# A nanobody on the helical face of a response regulator

The binder covered a helical surface of a response regulator transcription factor from the Terrabacteria group. One side of this surface mixes leucines with glutamates and a histidine, while the other is largely nonpolar, with alanines, a proline and a phenylalanine. All structures and binding changes described here came from computation, with no laboratory measurement.

Target sequence: MSIPQPSLDRAPRPVSPAPLRVIVADAYAATRDVIEQVLAGERRFSVVGTAATLEETLHLLEESEPDILLVDPWLSGPAGLPACLAAKQFRPHLLLVALLPDEREDYRRAAQAVGADAALQKRQIARRLVSTLQDVLRTRRQ

Starting nanobody: DVQLVESGGGLVQPGGSLRLSCAASESILSFIGMAWYRQGPGEQRELVAVIYINGFTDYADSVKGRFTISRDNAKNMVYLLMSNLRPEDTAVYYCNRPGRTPWGQGTQVTVSS

Here is the predicted structure of the unmutated complex.
Amino acid sequence: MSIPQPSLDRAPRPVSPAPLRVIVADAYAATRDVIEQVLAGERRFSVVGTAATLEETLHLLEESEPDILLVDPWLSGPAGLPACLAAKQFRPHLLLVALLPDEREDYRRAAQAVGADAALQKRQIARRLVSTLQDVLRTRRQ
Amino acid sequence: DVQLVESGGGLVQPGGSLRLSCAASESILSFIGMAWYRQGPGEQRELVAVIYINGFTDYADSVKGRFTISRDNAKNMVYLLMSNLRPEDTAVYYCNRPGRTPWGQGTQVTVSS
């Protein structure tokens, strides 16, 4: 004999989804600081780690379960391409945004070669970072 | 925790070769990459070579063209083939996942006549 369960007790509504977990990888503290400042005003994102070197970046990718990687693809000089491709294979759902020094064609091709989901000039971070992330999320997964 | 055990070091004359081995307690395909490091007397530990999960490799400038990192996924082994060895290659060699602690005991490579 089973007892019917009352239907009047519902689970509380979720307050909001957990923030998307962001890693910032760039050799320059000024770049990392601006990104942290911009994202501190955004409840949808949480910077869970910053890295100044490739080794720190790889460690964070293994340990912090990031959703988003903001990375200078030249963090270790021209050899950073293999590491970025490895990150995408290691975490196939990782959204990768390449941080570029400028809009030159060779930089944009490098971003495509590493499998970046978007690219952003470093000088435009304060102005464009949030909208860039919103566009990537909209395009990738609505 | 992952255990990594280095072996294959020894005494060798300049110009000689050695192959170092790193045995992992888990599948090395569970890691984004595996690397060899070395620390010479009175020096800081330095990255020597890395092999990533996608098979790509990279090397320190001081060893390019002389050292080759490779892996055997079925045996959970990572190797460092060292050729044309020089006295400045004398060091304790360690394997690890990039950016990780702690370090194992390492394996000593000594290059002298």

Numbering runs sequentially along each chain rather than following an antibody scheme. Initially, binder I32 in CDR1 lay among target L58, L61, E62, A86, A87 and F90, with a backbone hydrogen bond to E62. CDR2 covered the target from P82 to F90. CDR3 followed the acidic helix, where binder R97 and R100 formed salt bridges, and framework Y37 hydrogen-bonded to target E55. Each step was compared with the working design, the best one so far.

## The margins of CDR1 and CDR2

Step 1, M34L+D58S, strengthened predicted binding and became the working design. Binder position 34 in CDR1 had no steady target contact in either form, and position 58 in CDR2 only grazed target A79 before and after. Removing a negative charge may have helped against this acidic surface, but the contacts did not explain the gain.

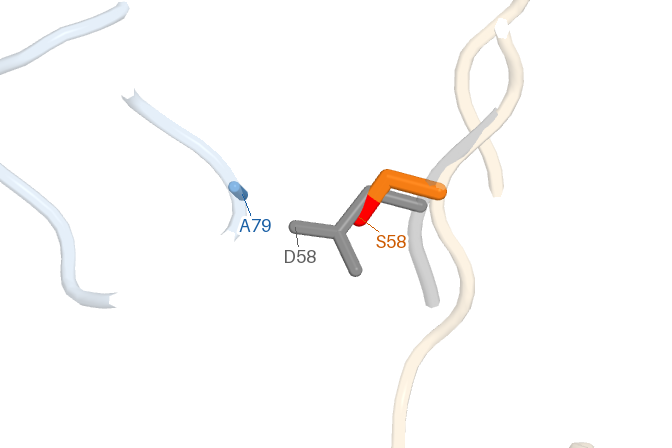
D58S near target A79, with the old side chain gray, the new one orange and target residues blue. These views use one predicted model apiece and draw its polar contacts as dashes; the discussion ignores those that don't recur across predictions.

## CDR3 and its neighbors along the acidic helix

Step 2, I32L+G99A, weakened predicted binding and was dropped. Binder L32 kept the isoleucine's contacts except target A87. In CDR3, A99 rested against target E55 and H59, which glycine had only brushed. Binder L47 also reached E55, and Y52 reached L58, so added contact did not ensure a better result.

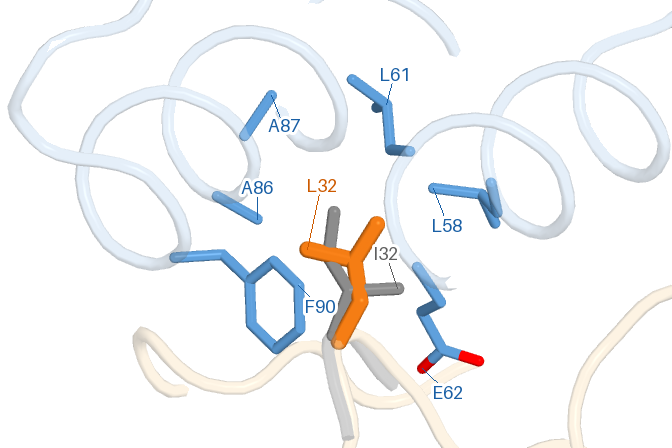
I32L among target L58, L61, E62, A86, A87 and F90.

With P98S+G99A in step 3, predicted binding was also weaker. Binder P98 had lain against target E55 and L58, but serine kept only E55, which A99 hardly reached. Binder I32 lost target A87. Giving up proline's nonpolar ring and rigidity plausibly loosened the loop.

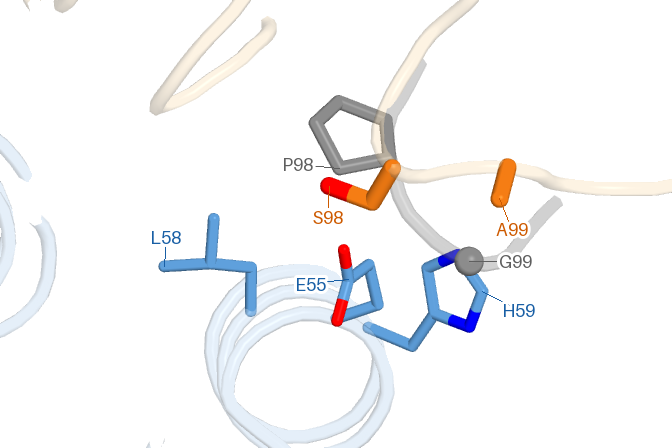
P98S+G99A beside target E55, L58 and H59.

Step 4 tried G99A+R100H, and predicted binding fell. Binder R100 had formed salt bridges with target E62 and E63. The shorter, mostly neutral histidine lost both and hydrogen-bonded to H59, although binder R97 picked up E63. A99 again met E55 and H59. G99A was common to these setbacks, making it a suspect, but it was never tested alone.

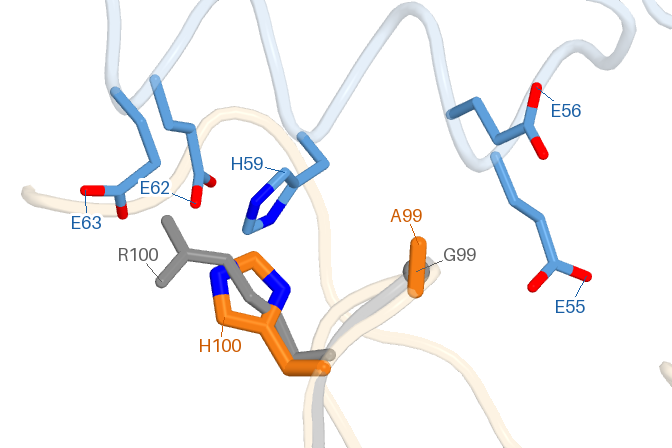
G99A+R100H near target E55, H59, E62 and E63.

Step 5, I53V+P98E, made predicted binding much weaker. In CDR2, the smaller V53 retained target A86 but lost F90. Binder E98 kept L58 and gained a backbone hydrogen bond to H59, yet lost E55 and brought a negative charge close to target E62. Repulsion and reduced nonpolar contact were both plausible causes.

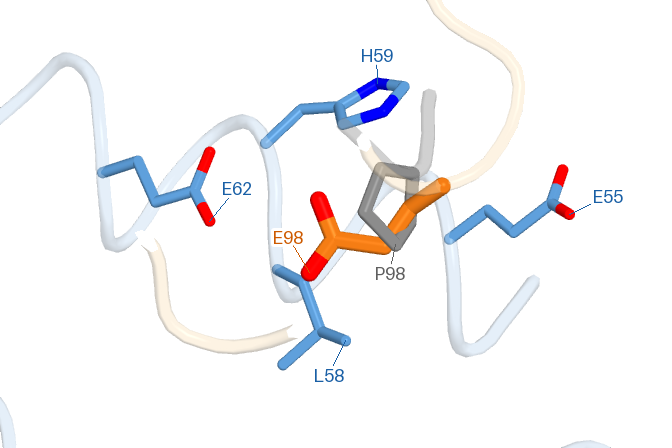
P98E among target E55, L58, H59 and E62.

## CDR1 and CDR2 over the nonpolar patch

Y52H+G99L, in step 6, sharply weakened predicted binding. Binder Y52 in CDR2 had covered target P82, A83 and A86, whereas histidine gave up P82 and met L54 and L58. L99 pressed against target E55, E56 and H59, while binder P98 lost E55 and R100 lost H59. The bulky leucine may have displaced CDR3.

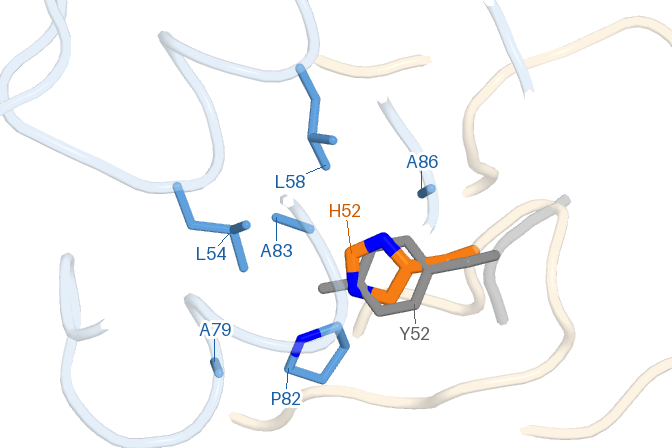
Y52H with target L54, L58, P82, A83 and A86.

Step 7, S30F+F31L, gave far weaker predicted binding. Both CDR1 residues had only skimmed target F90, with F31 also near E62. The variant could not be placed reliably, and those faint contacts did not explain so large a loss. A change in loop shape was one possibility.

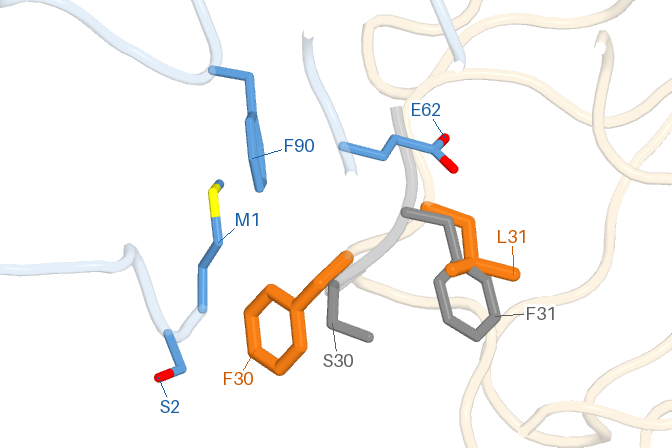
S30F+F31L shown with target E62 and F90.

For I32D+F56W in step 8, predicted binding dropped steeply. The nanobody adopted a different pose: binder D32 left its site between the helices for target P78 and P82, while position 56 in CDR2 moved from P82 and L85 to L54 and E55. An aspartate probably suited the original greasy site beside E62 poorly, though the larger tryptophan may have contributed.

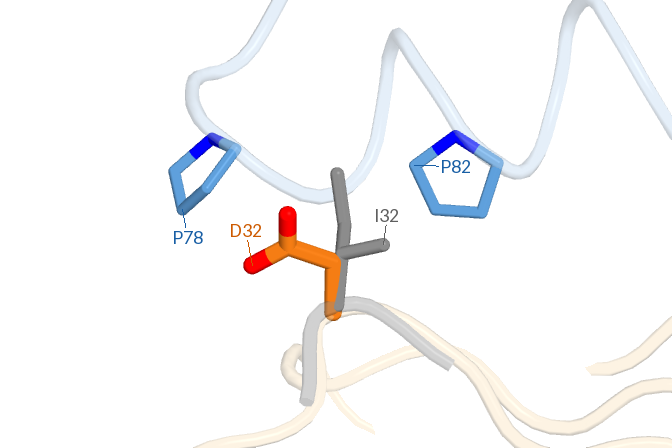
I32D near target P78 and P82, with the old binder laid onto the new pose.

Step 9, I32L+G33S, made predicted binding stronger, and both replacements were carried forward. Binder L32 again lost only target A87 and kept its backbone hydrogen bond to E62. S33 lightly touched L58 as well as the E62 that glycine had brushed. Binder Y52 gained L58, while I53 lost A86. Set beside step 2, this suggested that leucine was acceptable here and that its partner replacement mattered.

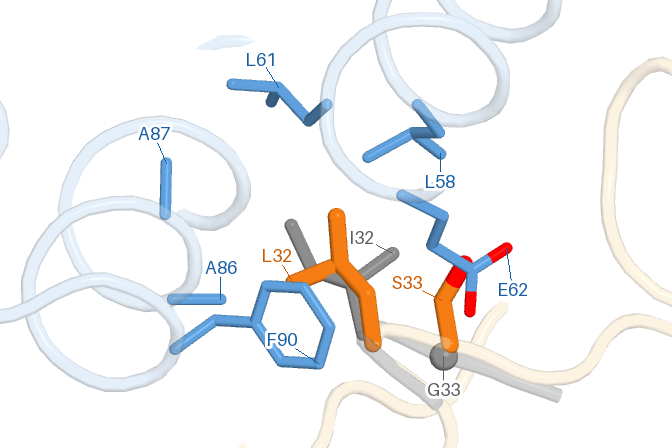
I32L+G33S facing target L58, L61, E62, A86, A87 and F90.

In step 10, S30F+S33V left predicted binding much weaker. The binder's serines had made only glancing contacts, S30 with target E62 and F90 and S33 with L58 and E62, and the variant had no dependable pose. S30F had now featured in two large losses, although branched valine might also have crowded the loop.

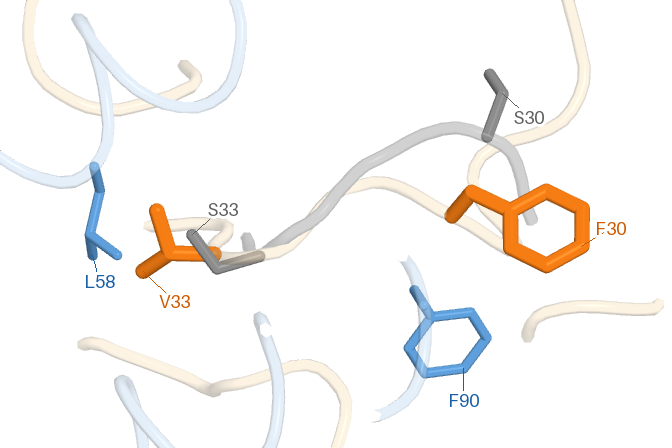
S30F+S33V shown with target L58 and F90.

Step 11, F31W+I53F, greatly reduced predicted binding. Binder F31 had grazed target E62 and F90, and I53 had rested on F90. Larger aromatic side chains may have overfilled this corner, but the variant's placement was too uncertain to show a clash.

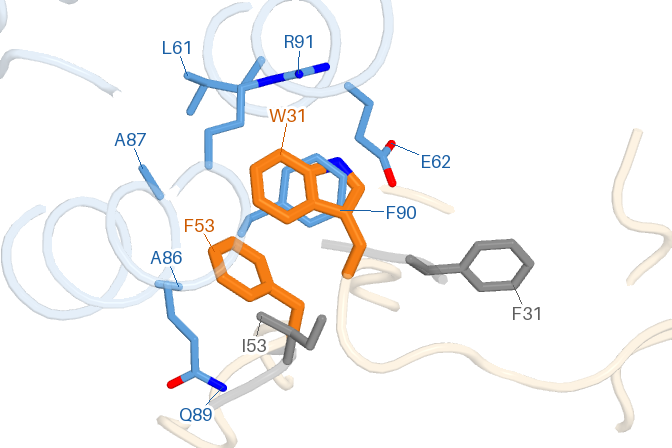
F31W+I53F near target E62, A86 and F90, with the variant laid onto the earlier pose.

## Contacts across both helices

N54M+P98D followed in step 12, with far weaker predicted binding. Binder N54 in CDR2 had touched target A86, and P98 had met E55 and L58. No trustworthy pose emerged. As in step 5, an acid at binder position 98 may have been repelled by the target's glutamates, leaving methionine's effect unknown.

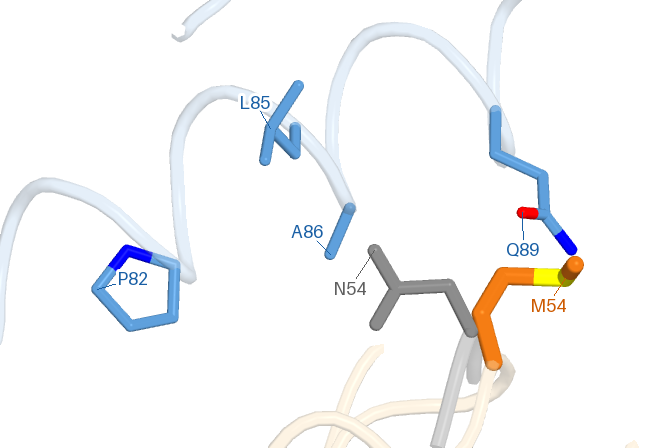
N54M near target P82, L85, A86 and Q89, with the variant laid onto the earlier pose.

Step 13, L32F+R97K, weakened predicted binding severely. Binder L32 had sat between the helices, and R97 had paired with target E62. Phenylalanine may have been too large, and lysine keeps the charge but lacks arginine's broad hydrogen-bonding group. With the new pose unresolved, neither explanation could be checked.

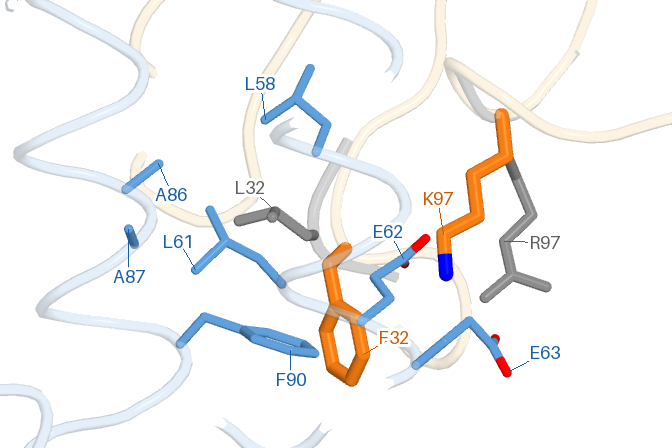
L32F+R97K around target L58, E62, A86 and F90, with the variant laid onto the earlier pose.

After Y52H+R100M in step 14, predicted binding was far weaker too. Binder Y52 had spanned target L58, P82, A83 and A86, and R100 had paired with E62 and E63. The variant found no reliable placement. Histidine offers less nonpolar surface and methionine cannot form salt bridges, so both sides of the interface may have suffered.

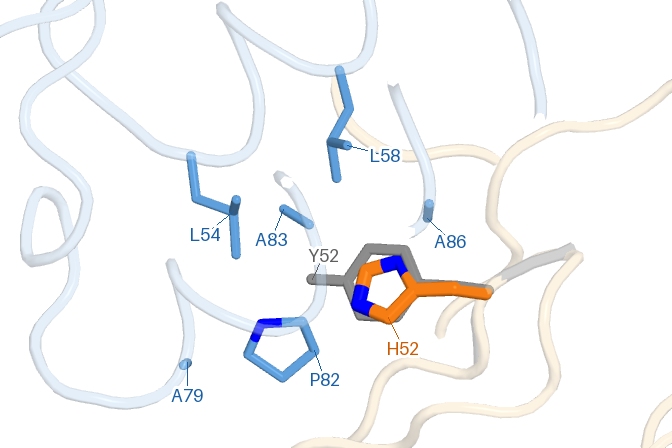
Y52H near target L58, P82, A83 and A86, with the variant laid onto the earlier pose.

Step 15, L29S+F56G, yielded stronger predicted binding and became the working design. Binder position 29 in CDR1 had no steady target contact either way. G56 gave up phenylalanine's contacts with target P82 and L85, and R100 lost H59, but binder S58 gained a hydrogen bond to the backbone of target A79. Removing the ring may have let CDR2 settle differently, although L29S could share the credit.

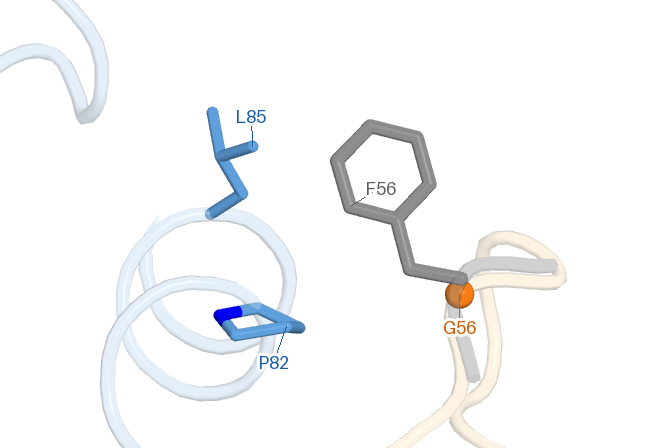
F56G beside target P82 and L85.

Step 16, Y52G+P98A, brought much weaker predicted binding, and the pose became uncertain. It removed the binder's tyrosine from target L58, P82, A83 and A86, and its proline ring from E55 and L58. Lost nonpolar contact and floppier loops were both likely costs.

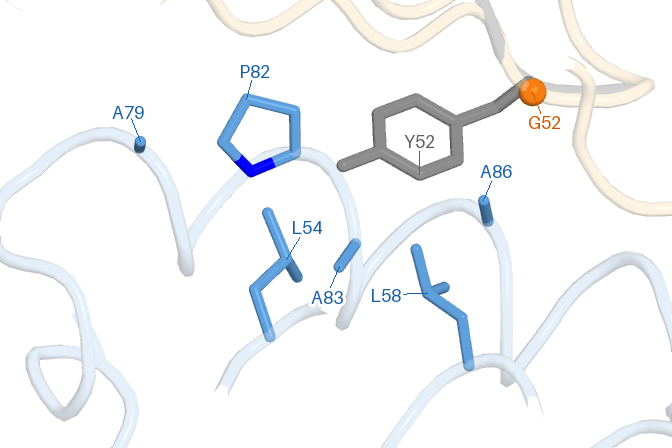
Y52G near target L58, P82, A83 and A86, with the variant laid onto the earlier pose.

## What the target's surface favors

The best design came from step 15 and carried L29S+I32L+G33S+M34L+F56G+D58S. Its predicted binding was far stronger than the starting nanobody's, and its interface was modelled with confidence.

Final nanobody: DVQLVESGGGLVQPGGSLRLSCAASESISSFLSLAWYRQGPGEQRELVAVIYINGGTSYADSVKGRFTISRDNAKNMVYLLMSNLRPEDTAVYYCNRPGRTPWGQGTQVTVSS

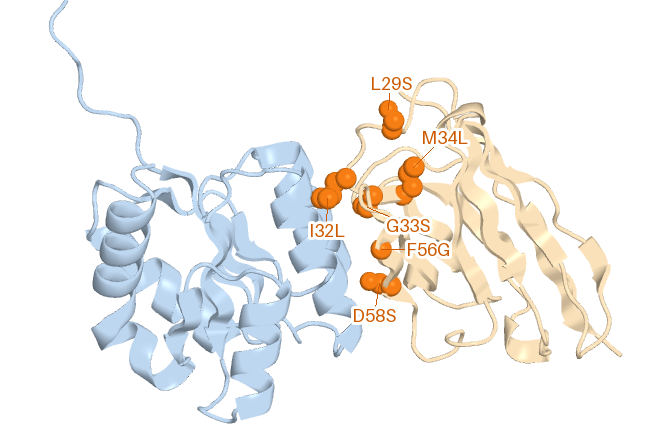
The whole final complex, with the target pale blue, the binder pale orange and side chains that differ from the start as orange spheres.

Because replacements came in pairs, preferences at single positions remain inferences. The predictions favor a medium aliphatic side chain at binder position 32, between target L58, L61, A86 and F90, with its backbone bonded to E62. They favor keeping binder Y52 across L58, P82, A83 and A86, and I53 against F90. Small residues suited binder positions 33, 56 and 58, with S58 bonding to the backbone of target A79.

Along the acidic helix, the predictions favor binder arginines at 97 and 100, which finally paired with target E62 and E63 respectively. Binder P98 lay against E55 and L58, while Y37 and the G99 backbone hydrogen-bonded to E55. The predictions argue against acids at binder positions 32 and 98, larger aromatics at 30 to 32 or 53, any enlargement of G99, and removal of the Y52 or P98 rings.